Student: The target is a bacterial BrnT family toxin: MLFEWDELKNLRNVQKHGISFEDAARIFEQPALTYFDRGGPYGEDRYIAIGFVGGTLATVVFVQRGEQLTRIISARKATRQEERQYERGY

The starting antibody Fv, numbered sequentially along each chain, is: VH: EVQLVESGGSVVQPGRALRLSCAASGITIKRNHMYWVRQAPGKGLEWLGYIQPVLNRKYYADSVKGRFTISRDNSKNTLYLQMNSLRIEDTAVYYCAKIMQLFDEDEDEREVWGQGTTVTVSS VL: QSVLTQPRSVSGSPGQSVTISCTGTSSDVRSGKYVSWYQQHPGKAPKFMIYDVSERPSGVPDRFSGSKSGNTASLIISGLQAEDEADYYCSSVAAGFIPVFGGGTQLTVL

In silico complex, binder last:
């Protein structure tokens, strides 16, 4: 699995949420739950991953480009509702 | 209207293979959490496996791991269960189901079960 | 043996209440924290009755309720009716997002 992102967005995400996209990419190294978020232009759907980044339960918004390339859009601490979804397992 | 329809159940001999299909309408299989569940005659429910949206992450019960494979064909909006090395204890009604997502006020319309397809393994 | 333990059967008379228990028996199970309940009539697919321990999906009568105490979840059915005669399954998620069902409870309405 390969990752890409906009580096300016990465810097802003660290400033706003304390999570770099380098660290966010590691959410896929452990069990994580993915959900459809919204449709995008040209059929490029957005998805959410909920899982641990280090010791923090995080929500990572991403787009899948082909089978092997994942574009990270944003990363933040999971909301209470997202914690409940993760704990339910669906 | 969201609907799941299983097909492909039949009577087969032990050691044979069978592929079940779950055709979806009103939802997009790729975007949803999808389950296979079975129920042997007179027995309880047993989940078999689960596929997550987009990334093809798959999880299997120990009873079928290595013998059964979940897949999907997004162009046909269809979920599959490939069953290899079938055993008599695999005799059951097989259901596909969409997992409910609970972050939305329309929660009860998001969980859907098919009517089931029957697999009988006998010699 | 199931990691979620339910009584094999319960019974009640029309108009009475019954309780069906569901107890986690493994440290790998999130012992009743987020428990769902399913109803299944013979020959039919399961029907979702309770989620998040106590929440009812739209269309489920309020005589169906859920609760939790410690690692035991309970489905409470009040004002029993003949159509409530069915099998009832609790469900939760084990480690690694693997769902589990309880063994099921046969409810007989006498």
């Amino acid at each position: 699995m390969l990752f890409e992102w906009d580096e300016l967005k990465n810097l802003r995400n660290v400033q706003k949420h304390g999570i770099s996209f380098e660290d966010a990419a590691r959410i896929f190294e452990q069990p994580a739950l993915t959900y459809f978020d919204r449709g995008g232009p040209y059929g490029e759907d957005r998805y959410i991953a909920i899982g641990f980044v280090g010791g923090t339960l995080a929500t990572v918004v991403f787009v899948q480009r082909g089978e092997q390339l994942t574009r990270i859009i944003s990363a933040r601490k999971a909301t209470r509702q997202e914690e409940r979804q993760y704990e339910r397992g669906y | 209207e969201v609907q799941l329809v299983e097909s492909g159940g039949s009577v087969v001999q032990p050691g044979r293979a069978l592929r079940l299909s779950c055709a979806a309408s009103g939802i997009t299989i790729k975007r949803n959490h999808m389950y296979w569940v079975r129920q042997a005659p007179g027995k309880g429910l047993e989940w078999l496996g689960y596929i997550q949206p987009v990334l093809n992450r798959k999880y299997y019960a120990d009873s079928v791991k290595g013998r059964f494979t979940i897949s999907r064909d997004n162009s046909k909006n269809t979920l599959y269960l490939q069953m290899n090395s079938l055993r008599i204890e695999d005799t059951a009604v097989y259901y596909c189901a969409k997992i409910m997502q609970l972050f939305d006020e329309d929660e009860d319309e998001r969980e859907v079960w098919g009517q089931g397809t029957t697999v009988t393994v006998s010699s | 043996q199931s990691v979620l333990t339910q009584p094999r059967s319960v019974s009640g008379s029309p108009g009475q209440s019954v309780t069906i228990s569901c107890t986690g028996t493994s440290s790998d199970v999130r012992s009743g924290k987020y428990v769902s309940w399913y109803q299944q009539h013979p020959g039919k697919a399961p029907k979702f009755m309770i989620y998040d321990v106590s929440e009812r999906p739209s269309g489920v009568p309020d005589r169906f309720s859920g609760s939790k105490s410690g690692n035991t979840a309970s489905l409470i059915i009040s004002g029993l009716q003949a159509e409530d005669e069915a099998d009832y399954y609790c469900s939760s998620v084990a480690a690694g997002f693997i769902p589990v069902f309880g063994g099921g409870t046969q409810l007989t309405v006498l």

Tutor: Every structure and effect here comes from computational prediction, and none is measured.

Student: Should the variant with heavy-chain Tyr50 to Leu, light-chain Tyr34 to Arg and light-chain Phe97 to Leu be expected to bind worse than the starting design?

Tutor: Yes, far worse, with no reliable binding mode predicted. Tyr50 only grazes the target, but Tyr34 hydrogen-bonds to target Glu87, and Phe97 covers target Pro31, Ala32, Leu33, Tyr86 and Gly89. Losing either light-chain ring could be costly. The starting design stays the running best.

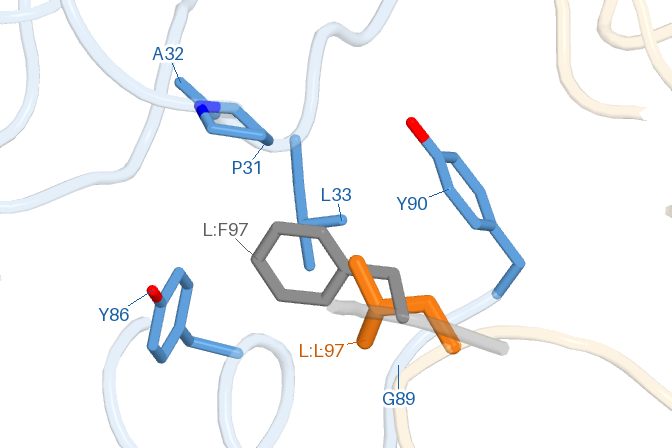
Light-chain Phe97 to Leu near target Pro31, Leu33 and Tyr86, with the old side chain gray, the new one orange and the target blue. These views use one predicted model apiece and draw its polar contacts as dashes; a bond that most other predictions lack is treated as absent in the text.

Student: Can heavy-chain Arg31 to Asp, Tyr50 to Asn and Asp104 to Glu out-bind the running best?

Tutor: No, the prediction is a tie, so nothing is kept. Arg31's salt bridge to target Asp45 goes, but heavy-chain Lys30 takes it over, which may compensate. Asp31 still lies against target Phe36 and hydrogen-bonds to Tyr47. Neither Asn50 nor Glu104 makes a lasting contact.

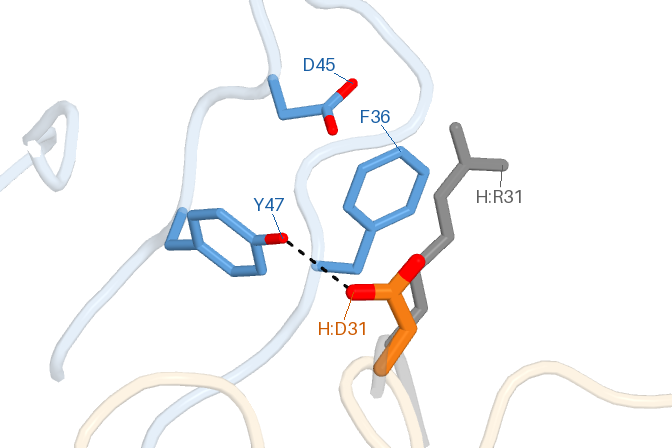
Heavy-chain Arg31 to Asp, with target Phe36, Asp45 and Tyr47.

Student: Would heavy-chain Arg31 to Gln and Pro53 to Leu change predicted binding?

Tutor: Yes, it becomes much weaker, without a trustworthy pose. Pro53, in CDR-H2, rests on target Thr34 and Tyr47, and its backbone hydrogen-bonds to Thr34. Leucine may disturb that compact fit, though Arg31's charge is lost too.

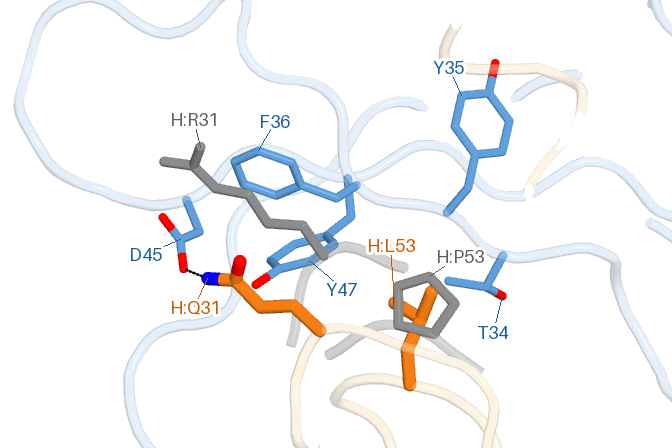
Heavy-chain Pro53 to Leu and Arg31 to Gln, with target Thr34, Asp45 and Tyr47.

Student: Do heavy-chain Arg31 to Val, Tyr50 to Trp and Val54 to Met reduce predicted affinity?

Tutor: Yes, they reduce it. Val31 keeps target Phe36 while heavy-chain Lys30 picks up Asp45, and Trp50 meets target Leu33. Met54 touches target Tyr47, Phe62 and Gln64 just as valine does, but neighboring Pro53 stops packing against target Thr34. Perhaps the added bulk displaces the loop.

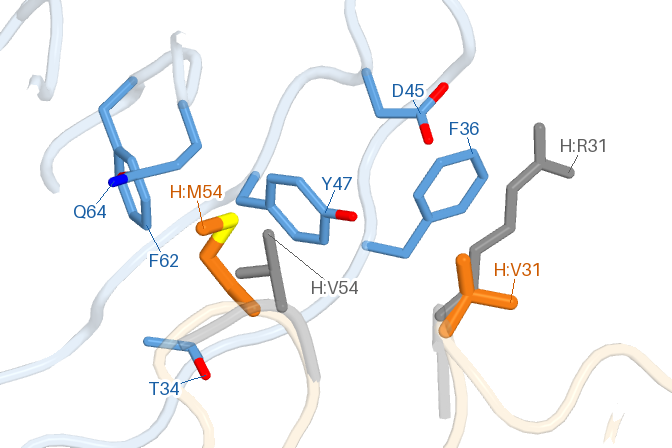
Heavy-chain Val54 to Met and Arg31 to Val, with target Phe36, Tyr47, Phe62 and Gln64.

Student: How does heavy-chain Lys30 to Phe with Arg31 to Tyr compare with the running best?

Tutor: It falls far short in the prediction, and its placement is uncertain. Lys30 only brushes target Tyr47, but these mutations remove both positive side chains seen pairing with target Asp45. That acid may be left without a good partner.

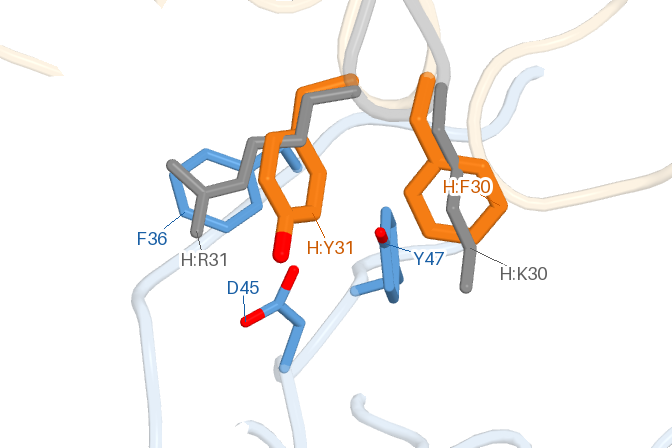
Heavy-chain Lys30 to Phe and Arg31 to Tyr, overlaid on the earlier pose near target Phe36, Asp45 and Tyr47.

Student: Is heavy-chain Arg31 to Phe with light-chain Tyr34 to Asp predicted to strengthen or weaken binding?

Tutor: To weaken it greatly, leaving no dependable pose. Phenylalanine cannot form a salt bridge with target Asp45. Aspartate replaces a ring lying along target Arg84, Glu87 and Arg88, and might repel Glu87. Either mutation could be responsible.

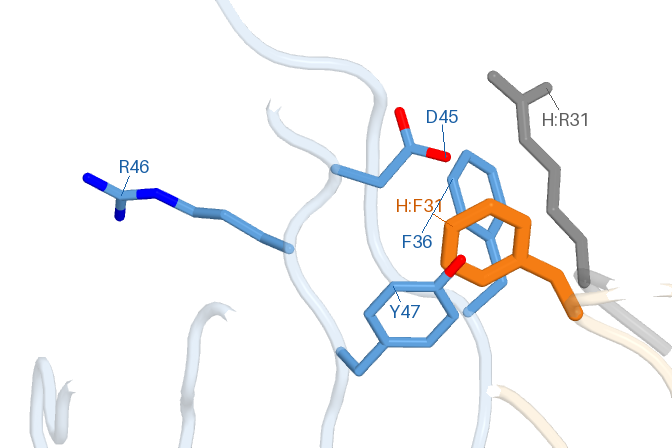
Heavy-chain Arg31 to Phe, overlaid on the earlier pose near target Phe36, Asp45, Arg46 and Tyr47.

Student: Should heavy-chain Arg31 to Ser with light-chain Tyr34 to His bind worse than the running best?

Tutor: Yes, far worse by prediction, again with no convincing pose. Histidine keeps a ring but lacks tyrosine's reach toward target Glu87. Every Tyr34 replacement so far fares badly, suggesting its packing matters, though each comes with other mutations, here the loss of Arg31.

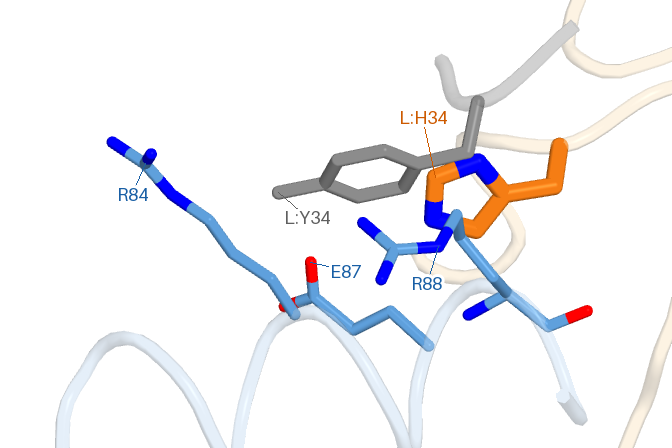
Light-chain Tyr34 to His, with target Arg84, Glu87 and Arg88.

Student: Can heavy-chain Val54 to Ala with Asp104 to Ile out-bind the running best?

Tutor: Yes, it is predicted to, and it becomes the running best. Ala54 gives up target Gln64 but keeps Tyr47 and Phe62, while heavy-chain Pro53 gains target Tyr35. In CDR-H3, Asp104 has no stable contact, whereas Ile104 packs against target Tyr35 and Arg38. A snugger CDR-H2, the new packing or both may explain it. Light-chain Tyr34 loses its hydrogen bond to target Glu87, so that bond seems dispensable.

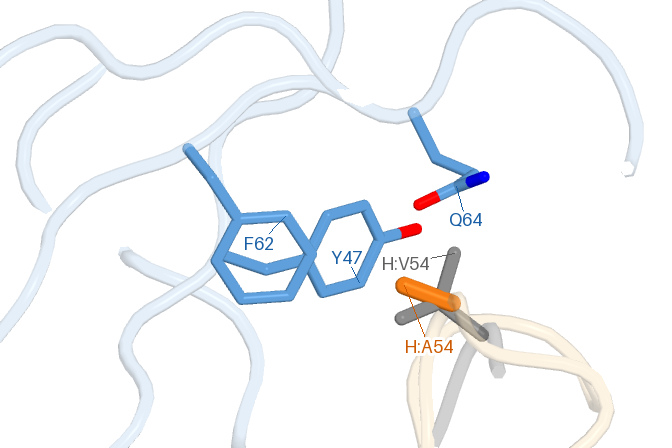
Heavy-chain Val54 to Ala, with target Tyr47, Phe62 and Gln64.

Student: Would heavy-chain Ala54 to Tyr and Leu55 to Val make any difference to binding?

Tutor: Yes, predicted binding is much weaker, and the pose moves. Tyr54 leaves target Phe62 for Thr34 and Tyr35, while Val55 loses target Gln64 and touches Met1. Heavy-chain Arg31 loses target Phe36 and Asp45, and Pro53 loses its backbone bond to target Thr34. The large ring probably does not fit where alanine sits.

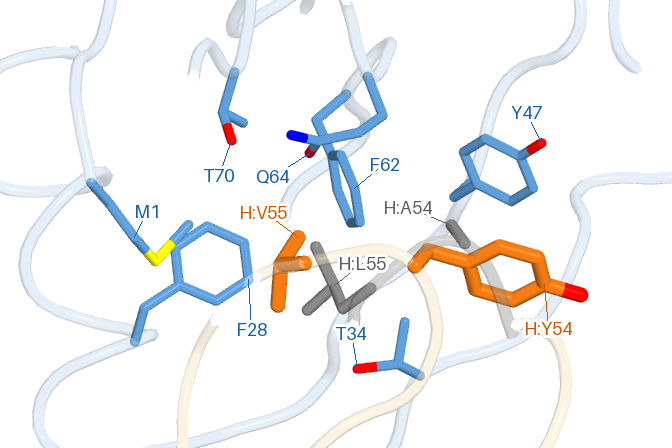
Heavy-chain Ala54 to Tyr and Leu55 to Val, with target Phe28, Thr34, Tyr47 and Phe62.

Student: Do heavy-chain Lys30 to Thr, Arg31 to Gln and Ala54 to Ser reduce affinity?

Tutor: Yes, sharply in the prediction, which finds no credible pose. Both positive charges near target Asp45 disappear again. Serine also brings a hydroxyl to where alanine meets the rings of target Tyr47 and Phe62, possibly adding to the cost.

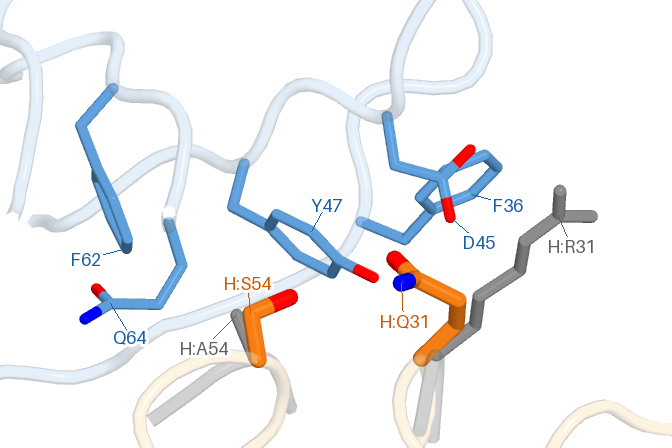
Heavy-chain Ala54 to Ser and Arg31 to Gln, overlaid on the earlier pose near target Asp45, Tyr47 and Phe62.

Student: How does heavy-chain Pro53 to Glu with Ala54 to Ser compare?

Tutor: Its predicted binding falls far short, with no well-defined pose. Both residues normally lie against aromatic target side chains, among Tyr35, Tyr47 and Phe62. Burying a charge and a hydroxyl there is likely unfavorable, and losing proline may loosen the loop.

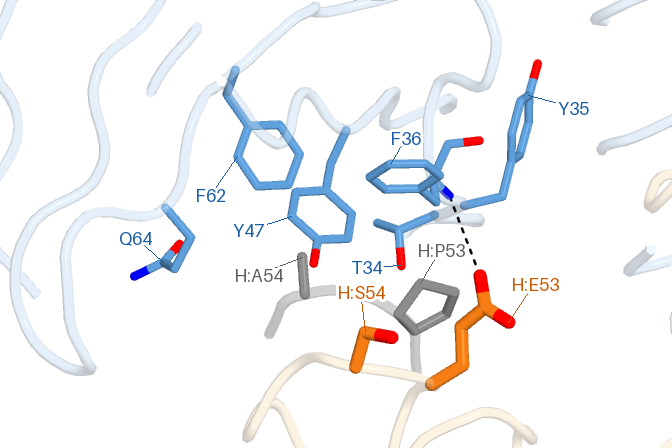
Heavy-chain Pro53 to Glu and Ala54 to Ser, with target Thr34, Tyr35, Tyr47 and Phe62.

Student: Is heavy-chain Asp106 to Thr with light-chain Phe97 to Tyr predicted to strengthen or weaken binding?

Tutor: Neither; it stays about the same, and so does the running best. Position 106 loses only a glancing contact with target Arg38. Tyr97 gives up packing on target Pro31, Ala32 and Leu33 but hydrogen-bonds to Tyr86, apparently an even trade.

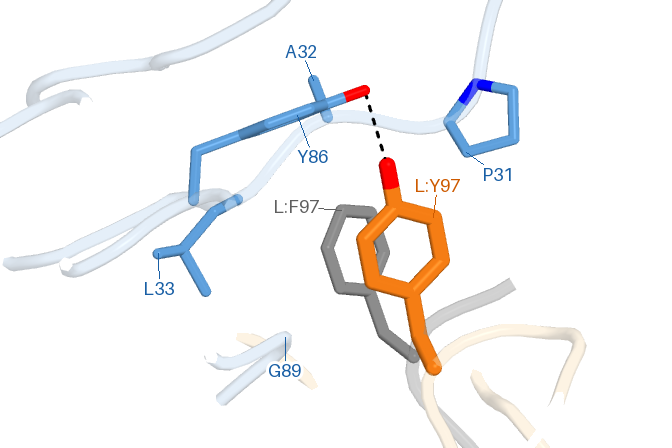
Light-chain Phe97 to Tyr, with target Pro31, Ala32, Leu33, Tyr86 and Gly89.

Student: Should light-chain Val93 to Leu with Gly96 to Glu bind worse than the running best?

Tutor: No, it is predicted to bind about equally, and is set aside. Leu93 adds target Gly89 to valine's contact with Tyr90, while Glu96 finds no partner. Heavy-chain Pro53 loses its bond to target Thr34, perhaps offsetting any gain.

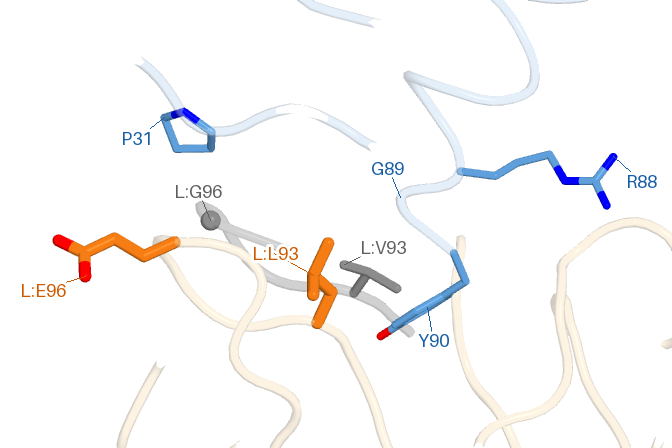
Light-chain Val93 to Leu and Gly96 to Glu, with target Pro31, Gly89 and Tyr90.

Student: Can heavy-chain Phe103 to Leu with Glu107 to Trp out-bind the running best?

Tutor: No, it ties in the prediction and is not kept. Phe103 touches target Tyr35, Gln81, Glu82 and Gln85, whereas Leu103 meets only Arg88, and Trp107 makes no lasting contact. The contacts do not explain why this costs so little.

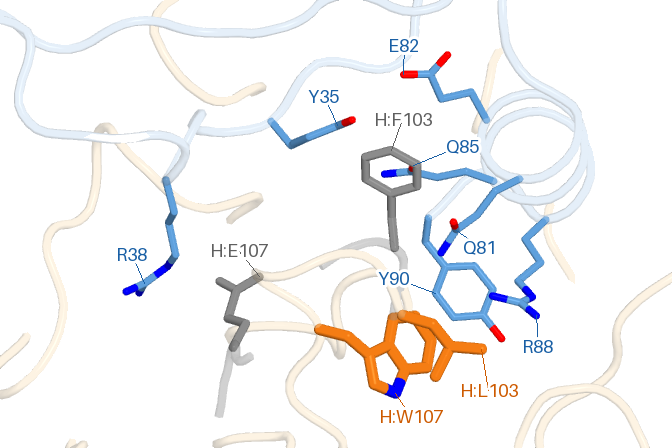
Heavy-chain Phe103 to Leu and Glu107 to Trp, with target Tyr35, Arg38, Gln85 and Arg88.

Student: Would heavy-chain Arg31 to His and Ile104 to Tyr, with light-chain Gly32 to Leu, alter binding?

Tutor: Yes, predicted binding is stronger, making this the running best. His31 swaps the salt bridge to target Asp45 for a hydrogen bond and packs against both Phe36 and Tyr47, a good match for a polar ring. Tyr104 still rests on target Arg38 and adds hydrogen bonds to the backbone of Phe36 and Arg38. Heavy-chain Gln52 also gains bonds to target Thr34. Leu32 stays clear of the target, so the heavy-chain mutations are the likelier contributors.

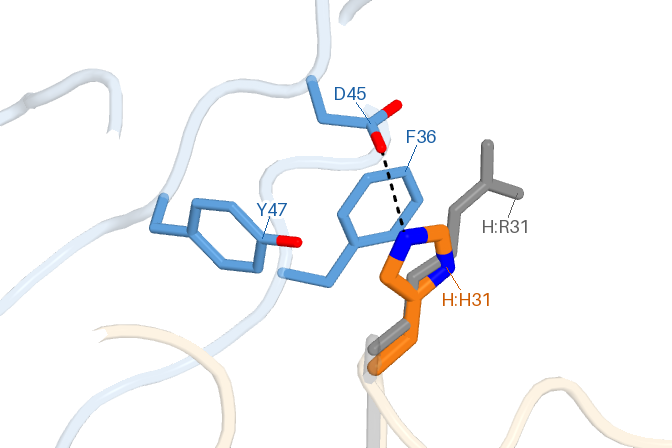
Heavy-chain Arg31 to His, with target Phe36, Asp45 and Tyr47.

Student: Do light-chain Gly96 to Arg and Pro99 to Arg reduce affinity?

Tutor: No, they raise predicted affinity, and both are kept. These CDR-L3 positions previously contribute almost no contact. Arg96 now packs against and hydrogen-bonds to target Tyr86, while Arg99 bonds to the backbone of target Arg88 and lies on Tyr90. Heavy-chain Tyr50 also gains a bond to target Gly89's backbone. Arginine's long reach and hydrogen-bond donors seem to suit the target's C-terminal end, though the two effects cannot be separated.

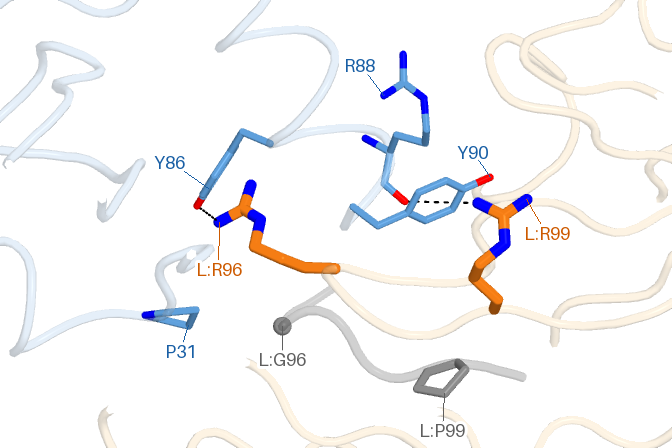
Light-chain Gly96 to Arg and Pro99 to Arg, with target Pro31, Tyr86, Arg88 and Tyr90.

Student: Which design is best overall?

Tutor: This last variant, predicted to bind far better than the start and with a confidently modelled interface. It carries heavy-chain His31, Ala54 and Tyr104, and light-chain Leu32, Arg96 and Arg99.

Its sequence is: VH: EVQLVESGGSVVQPGRALRLSCAASGITIKHNHMYWVRQAPGKGLEWLGYIQPALNRKYYADSVKGRFTISRDNSKNTLYLQMNSLRIEDTAVYYCAKIMQLFYEDEDEREVWGQGTTVTVSS VL: QSVLTQPRSVSGSPGQSVTISCTGTSSDVRSLKYVSWYQQHPGKAPKFMIYDVSERPSGVPDRFSGSKSGNTASLIISGLQAEDEADYYCSSVAARFIRVFGGGTQLTVL

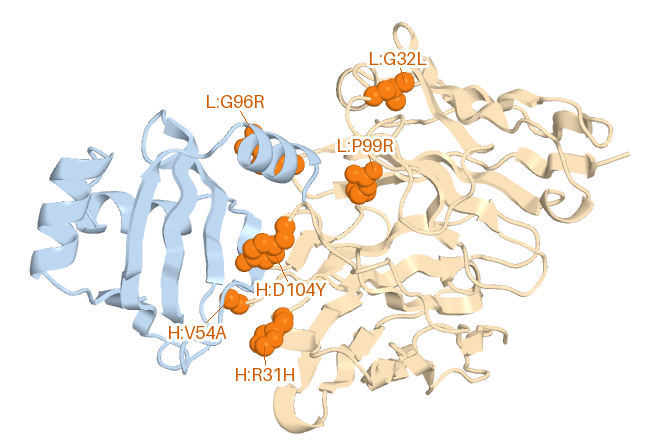
The final complex, with the target pale blue, the binder pale orange and side chains that differ from the start as orange spheres.

Student: What does this target want from a binder?

Tutor: Along the target's strands, the predictions favor a compact heavy-chain CDR-H2: Gln52 and Pro53 bonding to target Thr34, a small nonpolar residue at 54 against Tyr47 and Phe62, and Leu55 on Phe28 and Phe62. Target Asp45 seems to want a polar or positive partner, supplied by heavy-chain Lys30 and His31. At heavy-chain 104, they favor a side chain that packs on target Arg38, with tyrosine also bonding to the backbone.

Around target Arg84 to Tyr90, they favor light-chain Tyr34, an aromatic ring at 97, and arginines at 96 and 99, alongside salt bridges from light-chain Lys33 to target Glu87 and light-chain Asp52 to target Arg88.

Most of these preferences are inferred from combined mutations. With that caution, the predictions argue against bulk or polarity at heavy-chain 54, replacing heavy-chain Pro53 or light-chain Tyr34, and removing both positive charges at heavy-chain 30 and 31.